# Fitting a nanobody to a bacterial MaoC-like domain-containing protein

This site on a bacterial MaoC-like domain-containing protein poses a mixed chemical problem. A strand offers backbone groups for hydrogen bonding and carries both acidic and basic side chains, while neighbouring helices and loops present hydrophobic surface. A binder has to cover the greasy parts without leaving buried polar groups unpaired.

All structures and binding changes here are computed, and none is confirmed by measurement.

Target sequence: MVRYFSDVEIGEEMGPLKRVVNRSDVVAFSNIWRNEESLAGPTFFTDSEEAQREGLPGVIVPGPMSMAFLAQLLTTWAEGGWVRKLDVVFRQTVPHDTPLQIVGIVTDKYEAEGEGCVECDLYLEKEDGDRLVGGQAILVLPFESERT

Starting nanobody (VHH): QVQLVESGGGLVQAGGSLRLSCAASGNTFSLGRWGWYRQTPGSQRELVATIEIYSSGKAGNTNYVDSVKGRFTISGDNAKNTVYLQMSSLKPEDTAVYYCNLFFISVETPRMGLYWGQGTQVTVSS

Predicted starting complex, target first:
């Protein structure tokens, strides 16, 4: 169901999106990433020697997976809209085989440049509320007048 | 906090040239993958070109969609935090809104970000 800009309230909660990532999921993600021949994905995630030289994190749930979970929460919540900005901070390592939840909260809404914009804070956390990853996003939602 | 601003669009006759610019304001990046995308009404955004910039400021891999190879060149100016799309031998089918995007990593404070600009119109008349 399309979510219109007018439907959104500041303080509205998103999720929870629940996830558990086991070691084989991380391996499968990494193998797909390494074997892609498309224009997708920066090479500094697929070249282990280059990743080490750039100081990227090691043997945890990969940062791109955590970011993808946050993006999935947004795209599920914002049906008919799109994500203009997603900015993710890795506060703690994300363990595998641990129940996780992805949640969000609307912090602002405004119109800019003819678009209905919604800002939100995001978290990837353990079920006990221990916050491992934080994020901020800007979503663009359709106006109800654009319904056809 | 990062903002992308595209510029350099406009109306040009077939066979002509344009240079698009995408400037990032805000924090410096350790690593970045810049992309140019384009979209016509009723279609999904199409990737046009990408360039990777490493923490040293050295440009890494560049990639292009087949339809623009040999005609478009993506480049970066790390000192200006800007990437360019030099478009030559323009065709009417290149008409679209061109969007810049940036996927970055900062290793000092572990962060990742994905940002889109607001787009710049390119119109190629026959």
């Amino acid at each position: 169901m399309v979510r219109y800009f007018s439907d959104v309230e500041i303080g509205e909660e998103m999720g929870p999106l629940k996830r558990v990532v086991n070691r084989s999921d991380v391996v499968a993600f990494s193998n797909i990433w390494r074997n892609e021949e498309s224009l997708a994905g920066p090479t500094f995630f697929t070249d282990s020697e280059e990743a080490q030289r750039e100081g990227l994190p090691g043997v945890i749930v990969p940062g791109p997976m955590s970011m993808a979970f946050l993006a999935q929460l947004l795209t599920t919540w914002a049906e008919g809209g799109w994500v203009r900005k997603l900015d993710v901070v890795f506060r703690q390592t994300v363990p595998h085989d641990t129940p996780l939840q992805i949640v969000g909260i609307v912090t602002d809404k405004y119109e800019a440049e003819g678009e209905g914009c919604v800002e939100c804070d995001l978290y990837l956390e353990k079920e006990d509320g221990d916050r491992l990853v934080g994020g901020q996003a800007i979503l663009v939602l359709p106006f109800e007048s654009e319904r056809t | 906090q990062v903002q992308l601003v595209e510029s350099g669009g406009g109306l040009v006759q077939a066979g002509g040239s344009l240079r698009l610019s995408c400037a990032a304001s805000g924090n410096t990046f350790s690593l970045g993958r810049w992309g140019w995308y384009r979209q016509t009404p009723g279609s999904q955004r199409e990737l046009v070109a990408t360039i990777e910039i490493y923490s040293s400021g050295k440009a890494g891999n560049t990639n292009y969609v087949d339809s623009v190879k040999g005609r478009f060149t993506i480049s970066g100016d790390n000192a200006k935090n800007t990437v360019y799309l030099q478009m030559s031998s323009l065709k009417p089918e290149d008409t679209a809104v061109y969007y810049c995007n940036l996927f970055f990593i900062s290793v000092e404070t572990p962060r990742m970000g994905l940002y889109w600009g607001q787009g710049t119109q390119v119109t190629v008349s026959s």

Numbering is sequential along each chain and follows no antibody scheme. In the starting model, the binder's backbone from P110 in CDR3 to W116 in the framework pairs with the target strand from F90 to R84. Each mutant is compared with the parent sequence, meaning the best design so far.

## 1. L31Y

The L31Y mutant is predicted to keep the interaction strength of the parent sequence. In CDR1, leucine rests against target F44, whereas tyrosine only grazes target A40 in a shifted pose. The larger ring appears to bring no net benefit, and leucine stays.

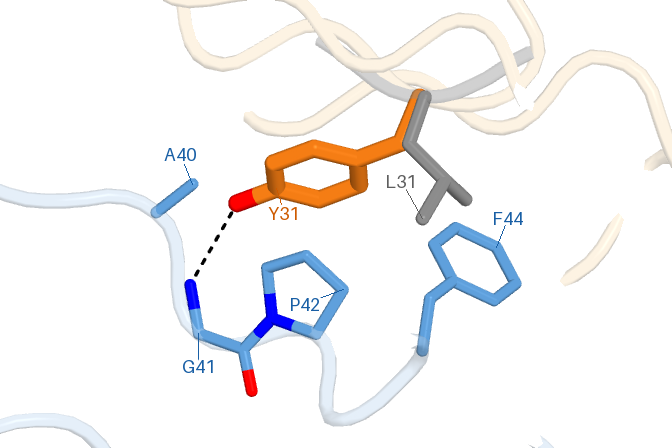
L31Y near target A40, G41, P42 and F44, with the old binder overlaid on the new pose (old side chain gray, new orange, target residues blue). Each close-up shows one of several predicted models, with close polar atoms joined by dashes; only those that persist from model to model count as bonds in the text.

## 2. M112W

M112W reduces predicted target engagement. The CDR3 methionine nestles among target F45, G63, P64, M67 and F90 while its backbone pairs with target V88. The tryptophan mutant cannot be placed reliably, possibly because a rigid indole is too bulky for this space. Methionine is kept.

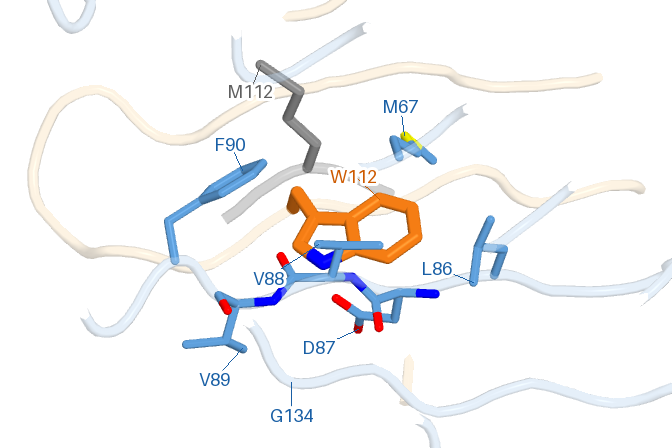
M112W overlaid on the earlier pose, near target M67 and L86 to F90.

## 3. V107Y

Computed affinity with V107Y is an improvement over the parent sequence. Neither residue holds a stable target contact from this CDR3 position, but the pose moves and binder R33 gains a hydrogen bond to the backbone of target S38. The benefit may therefore be indirect. V107Y is carried forward.

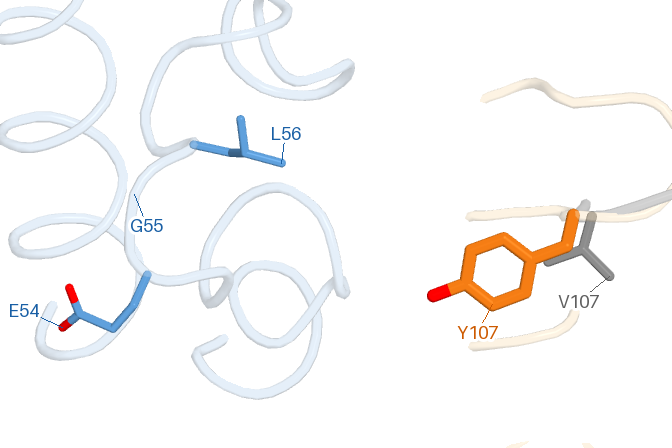
V107Y with target E54, G55 and L56.

## 4. E52W

After E52W, predicted affinity is reduced. The CDR2 glutamate only brushes target P42, while tryptophan lies against target L39 and G41. That added packing does not explain the decline, though the bulk or lost charge might disturb nearby binder loops. Glutamate stays.

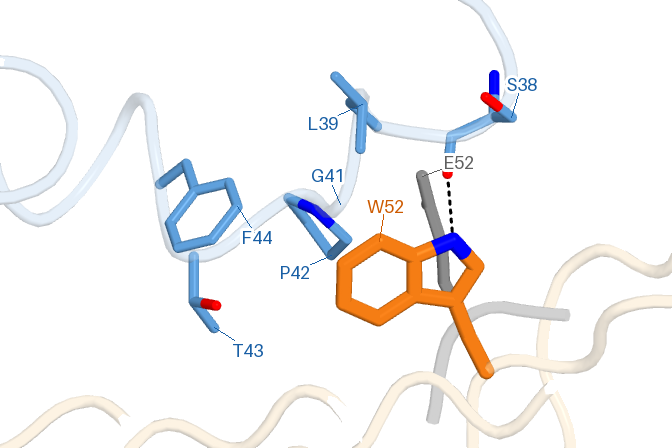
E52W with target S38, L39 and G41 to F44.

## 5. G113L

Introduced into CDR3, G113L is a large setback for predicted binding. Glycine makes glancing contact with target M67, L86 and D87, and the leucine mutant has no dependable pose. There is probably little room for a side chain so close to the target strand. Glycine is retained.

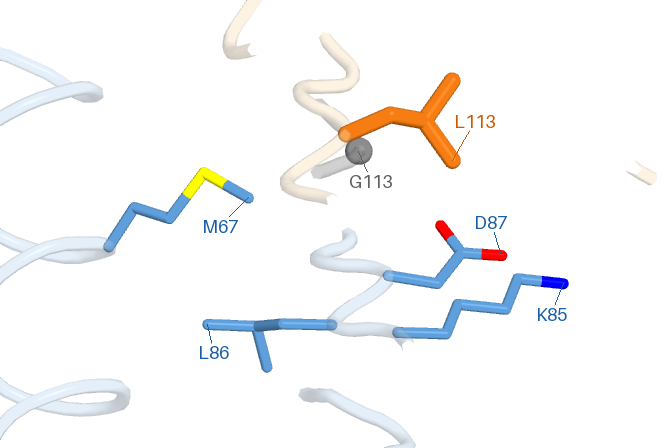
G113L with target M67, K85, L86 and D87.

## 6. R111P

The binder carrying R111P is predicted to fall far short of the parent sequence. This CDR3 arginine forms a salt bridge with target D87 and leans on target V89. Proline removes the charge and long side chain and may also distort the strand, although the mutant's placement is too uncertain to tell. Arginine stays.

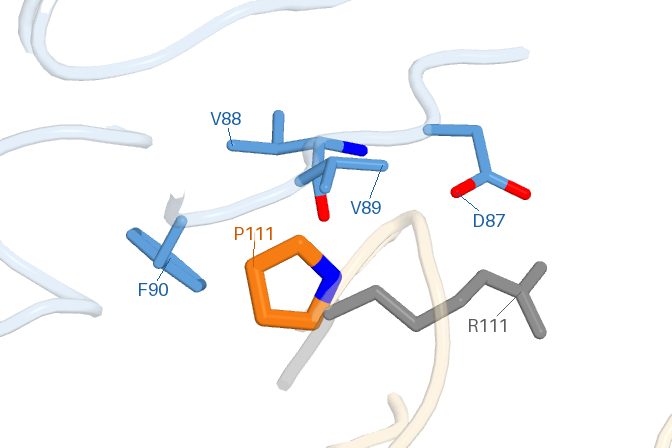
R111P overlaid on the earlier pose, near target D87 to F90.

## 7. P110N

The modelled interaction of the P110N mutant gains strength over the parent sequence. Both residues pair their backbone with that of target F90. Elsewhere, binder F103 gains packing against target F44, and binder R33 loses its bond to target S38. Releasing the proline ring may let CDR3 settle more comfortably. P110N joins V107Y in the parent sequence.

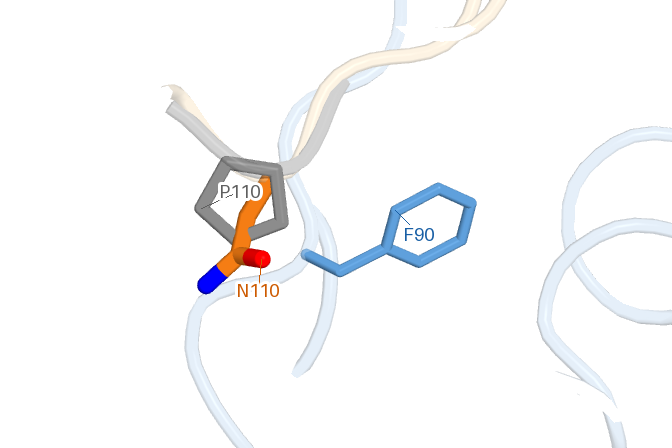
P110N beside target F90.

## 8. L114F

L114F leaves predicted target engagement comparable to that of the parent sequence. The pose moves, but this CDR3 position keeps its backbone hydrogen bond with target L86. Its contribution seems to come mainly from the main chain, which either hydrophobic residue supplies. Leucine stays.

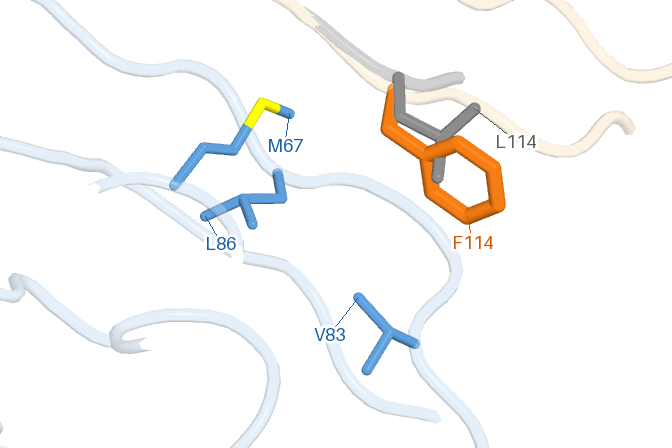
L114F with target M67, V83 and L86.

## 9. N110G

Computed affinity with N110G shows a steep decline. The backbone bond to target F90 survives, while binder Q1 loses a hydrogen bond to target K85. These contacts hardly explain so large a drop. Glycine may leave the loop too flexible compared with either proline or asparagine. Asparagine is kept.

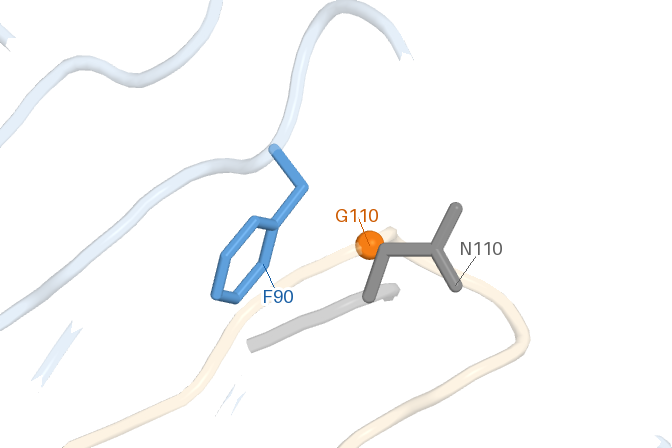
N110G beside target F90.

## 10. Y54N

After Y54N, predicted affinity is essentially unchanged. The CDR2 tyrosine only skims target D47, and asparagine finds no lasting partner. The bond from binder Q1 to target K85 disappears here too, which suggests that its loss alone does not account for the N110G result. Tyrosine remains.

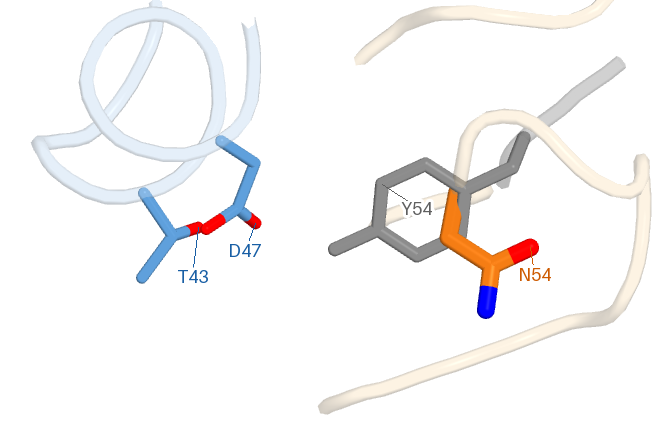
Y54N with target T43 and D47.

## 11. R111W

Introduced into the parent sequence, R111W is a severe setback for modelled binding. No trustworthy pose emerges. Tryptophan could in principle cover target V89, but it cannot replace arginine's salt bridge to target D87, a loss it shares with proline. The mutation is dropped.

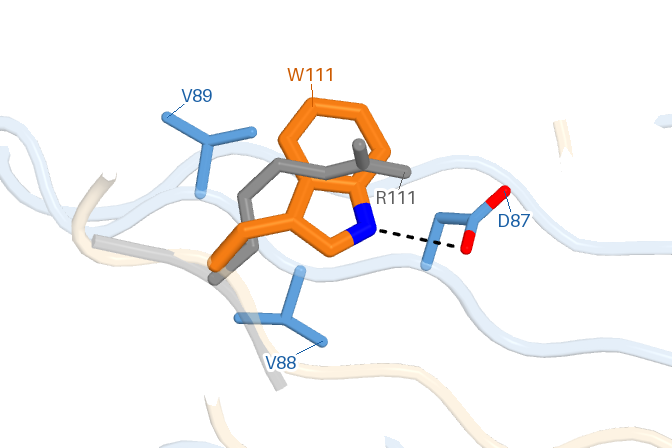
R111W with target D87, V88 and V89.

## 12. Y54L

The binder carrying Y54L matches the parent sequence in predicted binding. Leucine gives up tyrosine's faint contact with target D47 and establishes no persistent one of its own. With polar and hydrophobic replacements both tolerated, this position appears to contribute little in the current parent sequence, which stands.

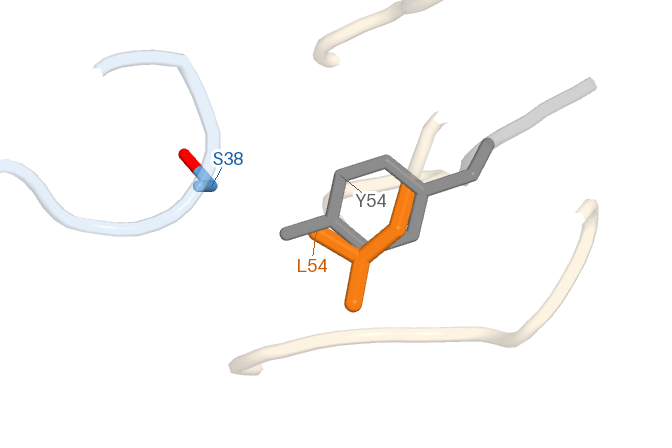
Y54L near target S38, with the old binder overlaid on the new pose.

## 13. L31Y

Now made alongside V107Y and P110N, L31Y strengthens the predicted interaction. The pose shifts, and position 31 trades packing on target F44 for target L39. Binder Y54 meets target S38, binder I105 meets target L39, and binder Y107 hydrogen-bonds to the backbone of target A40, while binder F103 leaves target F44.

Since the same mutation is neutral in the starting sequence, its value seems to depend on one or both CDR3 changes. L31Y is carried forward.

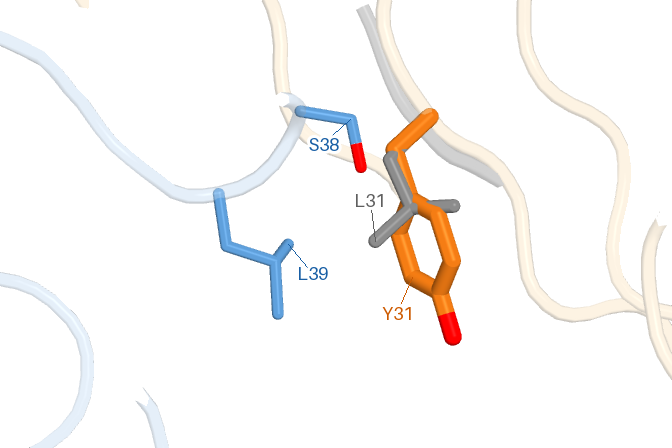
L31Y near target S38 and L39, with the old binder overlaid on the new pose.

## 14. S56D

S56D has no clear effect on predicted target engagement. Neither serine nor aspartate holds a target contact from this CDR2 position. The newly gained contacts of binder Y54, I105 and Y107 disappear without evident cost, so they may be loosely held. Serine stays.

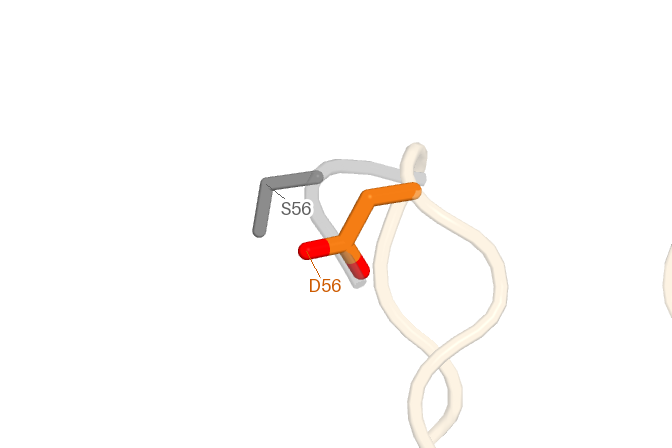
S56D with the old binder overlaid on the new pose and no target residue close enough to draw.

## 15. G32K

Computed affinity with G32K declines from that of the parent sequence. Neither CDR1 residue engages the target consistently. The pose moves and loses the same contacts as in the neutral S56D mutant, so those losses are a poor explanation. Lysine may instead alter the loop's shape. Glycine is kept.

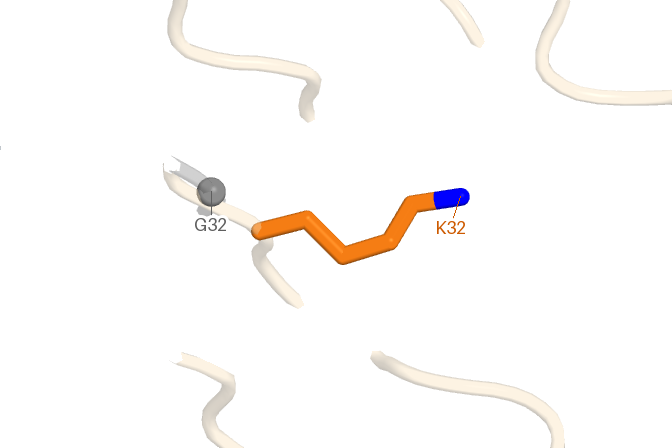
G32K, with no target residue close enough to draw.

## 16. R111F

After R111F, predicted affinity is sharply reduced. Arginine's contacts with target D87 and V89 give way to a complex that cannot be modelled with confidence. Proline, tryptophan and phenylalanine differ in shape but all lack a positive charge, which points to the salt bridge as the likely common loss. Arginine stays.

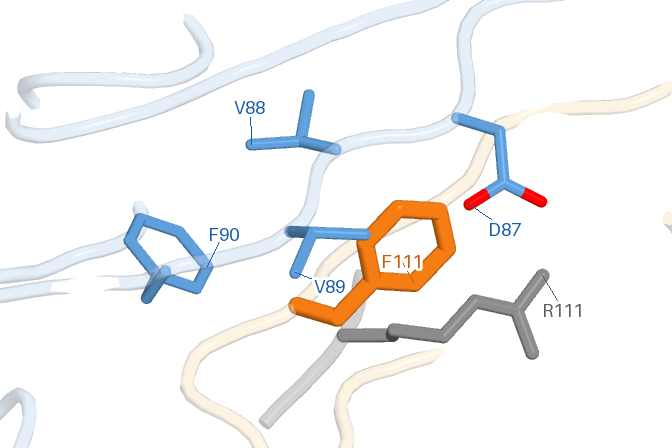
R111F overlaid on the earlier pose, near target D87 to F90.

## 17. M112F

Introduced into CDR3, M112F is a large setback for predicted binding. Phenylalanine keeps methionine's contacts with target G63, P64, M67 and F90 and the backbone bond to target V88, but not the contact with target F44. In the shifted pose, binder W116 gains a bond to the backbone of target V83, while binder I105 and Y107 leave target L39 and G41, respectively.

As with tryptophan, a rigid ring probably fits less well than a flexible chain. Methionine is retained.

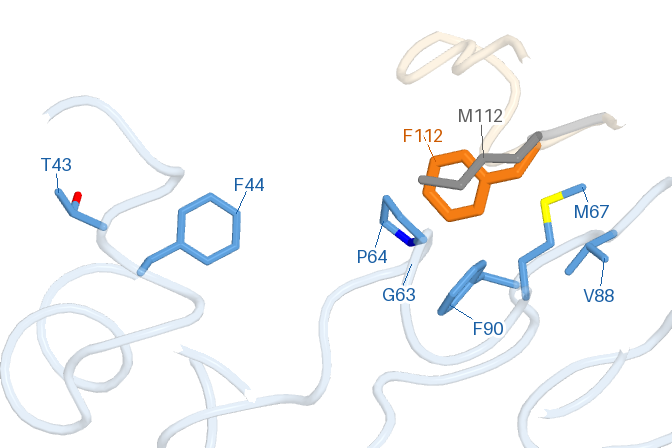
M112F with target F44, G63, P64, M67, V88 and F90.

## The resulting design

The best design carries L31Y, V107Y and P110N. It is predicted to bind far better than the starting nanobody, and its interface is modelled with confidence.

Final sequence: QVQLVESGGGLVQAGGSLRLSCAASGNTFSYGRWGWYRQTPGSQRELVATIEIYSSGKAGNTNYVDSVKGRFTISGDNAKNTVYLQMSSLKPEDTAVYYCNLFFISYETNRMGLYWGQGTQVTVSS

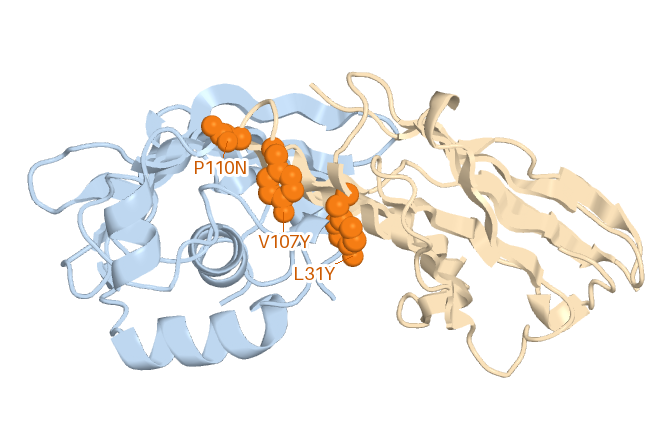
The whole final complex, with the target pale blue, the binder pale orange, and the L31Y, V107Y and P110N side chains as orange spheres.

## What this target wants from a binder

The predictions favor a binder that pairs with the target strand, here through backbone bonds from binder N110, M112, L114 and W116 to target F90, V88, L86 and R84, respectively. Along this stretch they favor a positively charged arginine at 111 facing target D87, a flexible, hydrophobic methionine at 112, and a compact glycine at 113. Asparagine is preferred to proline at 110, while 114 accepts leucine or phenylalanine. Binder Y115 lies against target K85 and D87, and binder W116 against target W82 and R84, though neither is tested by mutation.

Beside the strand, the models favor tyrosines at binder 31 and 107. In the final complex, Y31 covers target L39, while Y107 lies along target S38 to G41 and hydrogen-bonds to the backbone there. Binder Y54 ends up bonded to target E36, so its earlier tolerance of substitution may no longer hold.

On the binder, the predictions argue most strongly against proline or aromatic residues at 111, phenylalanine at 112, leucine at 113 and glycine at 110. They also disfavor tryptophan at 52 or 112 and lysine at 32.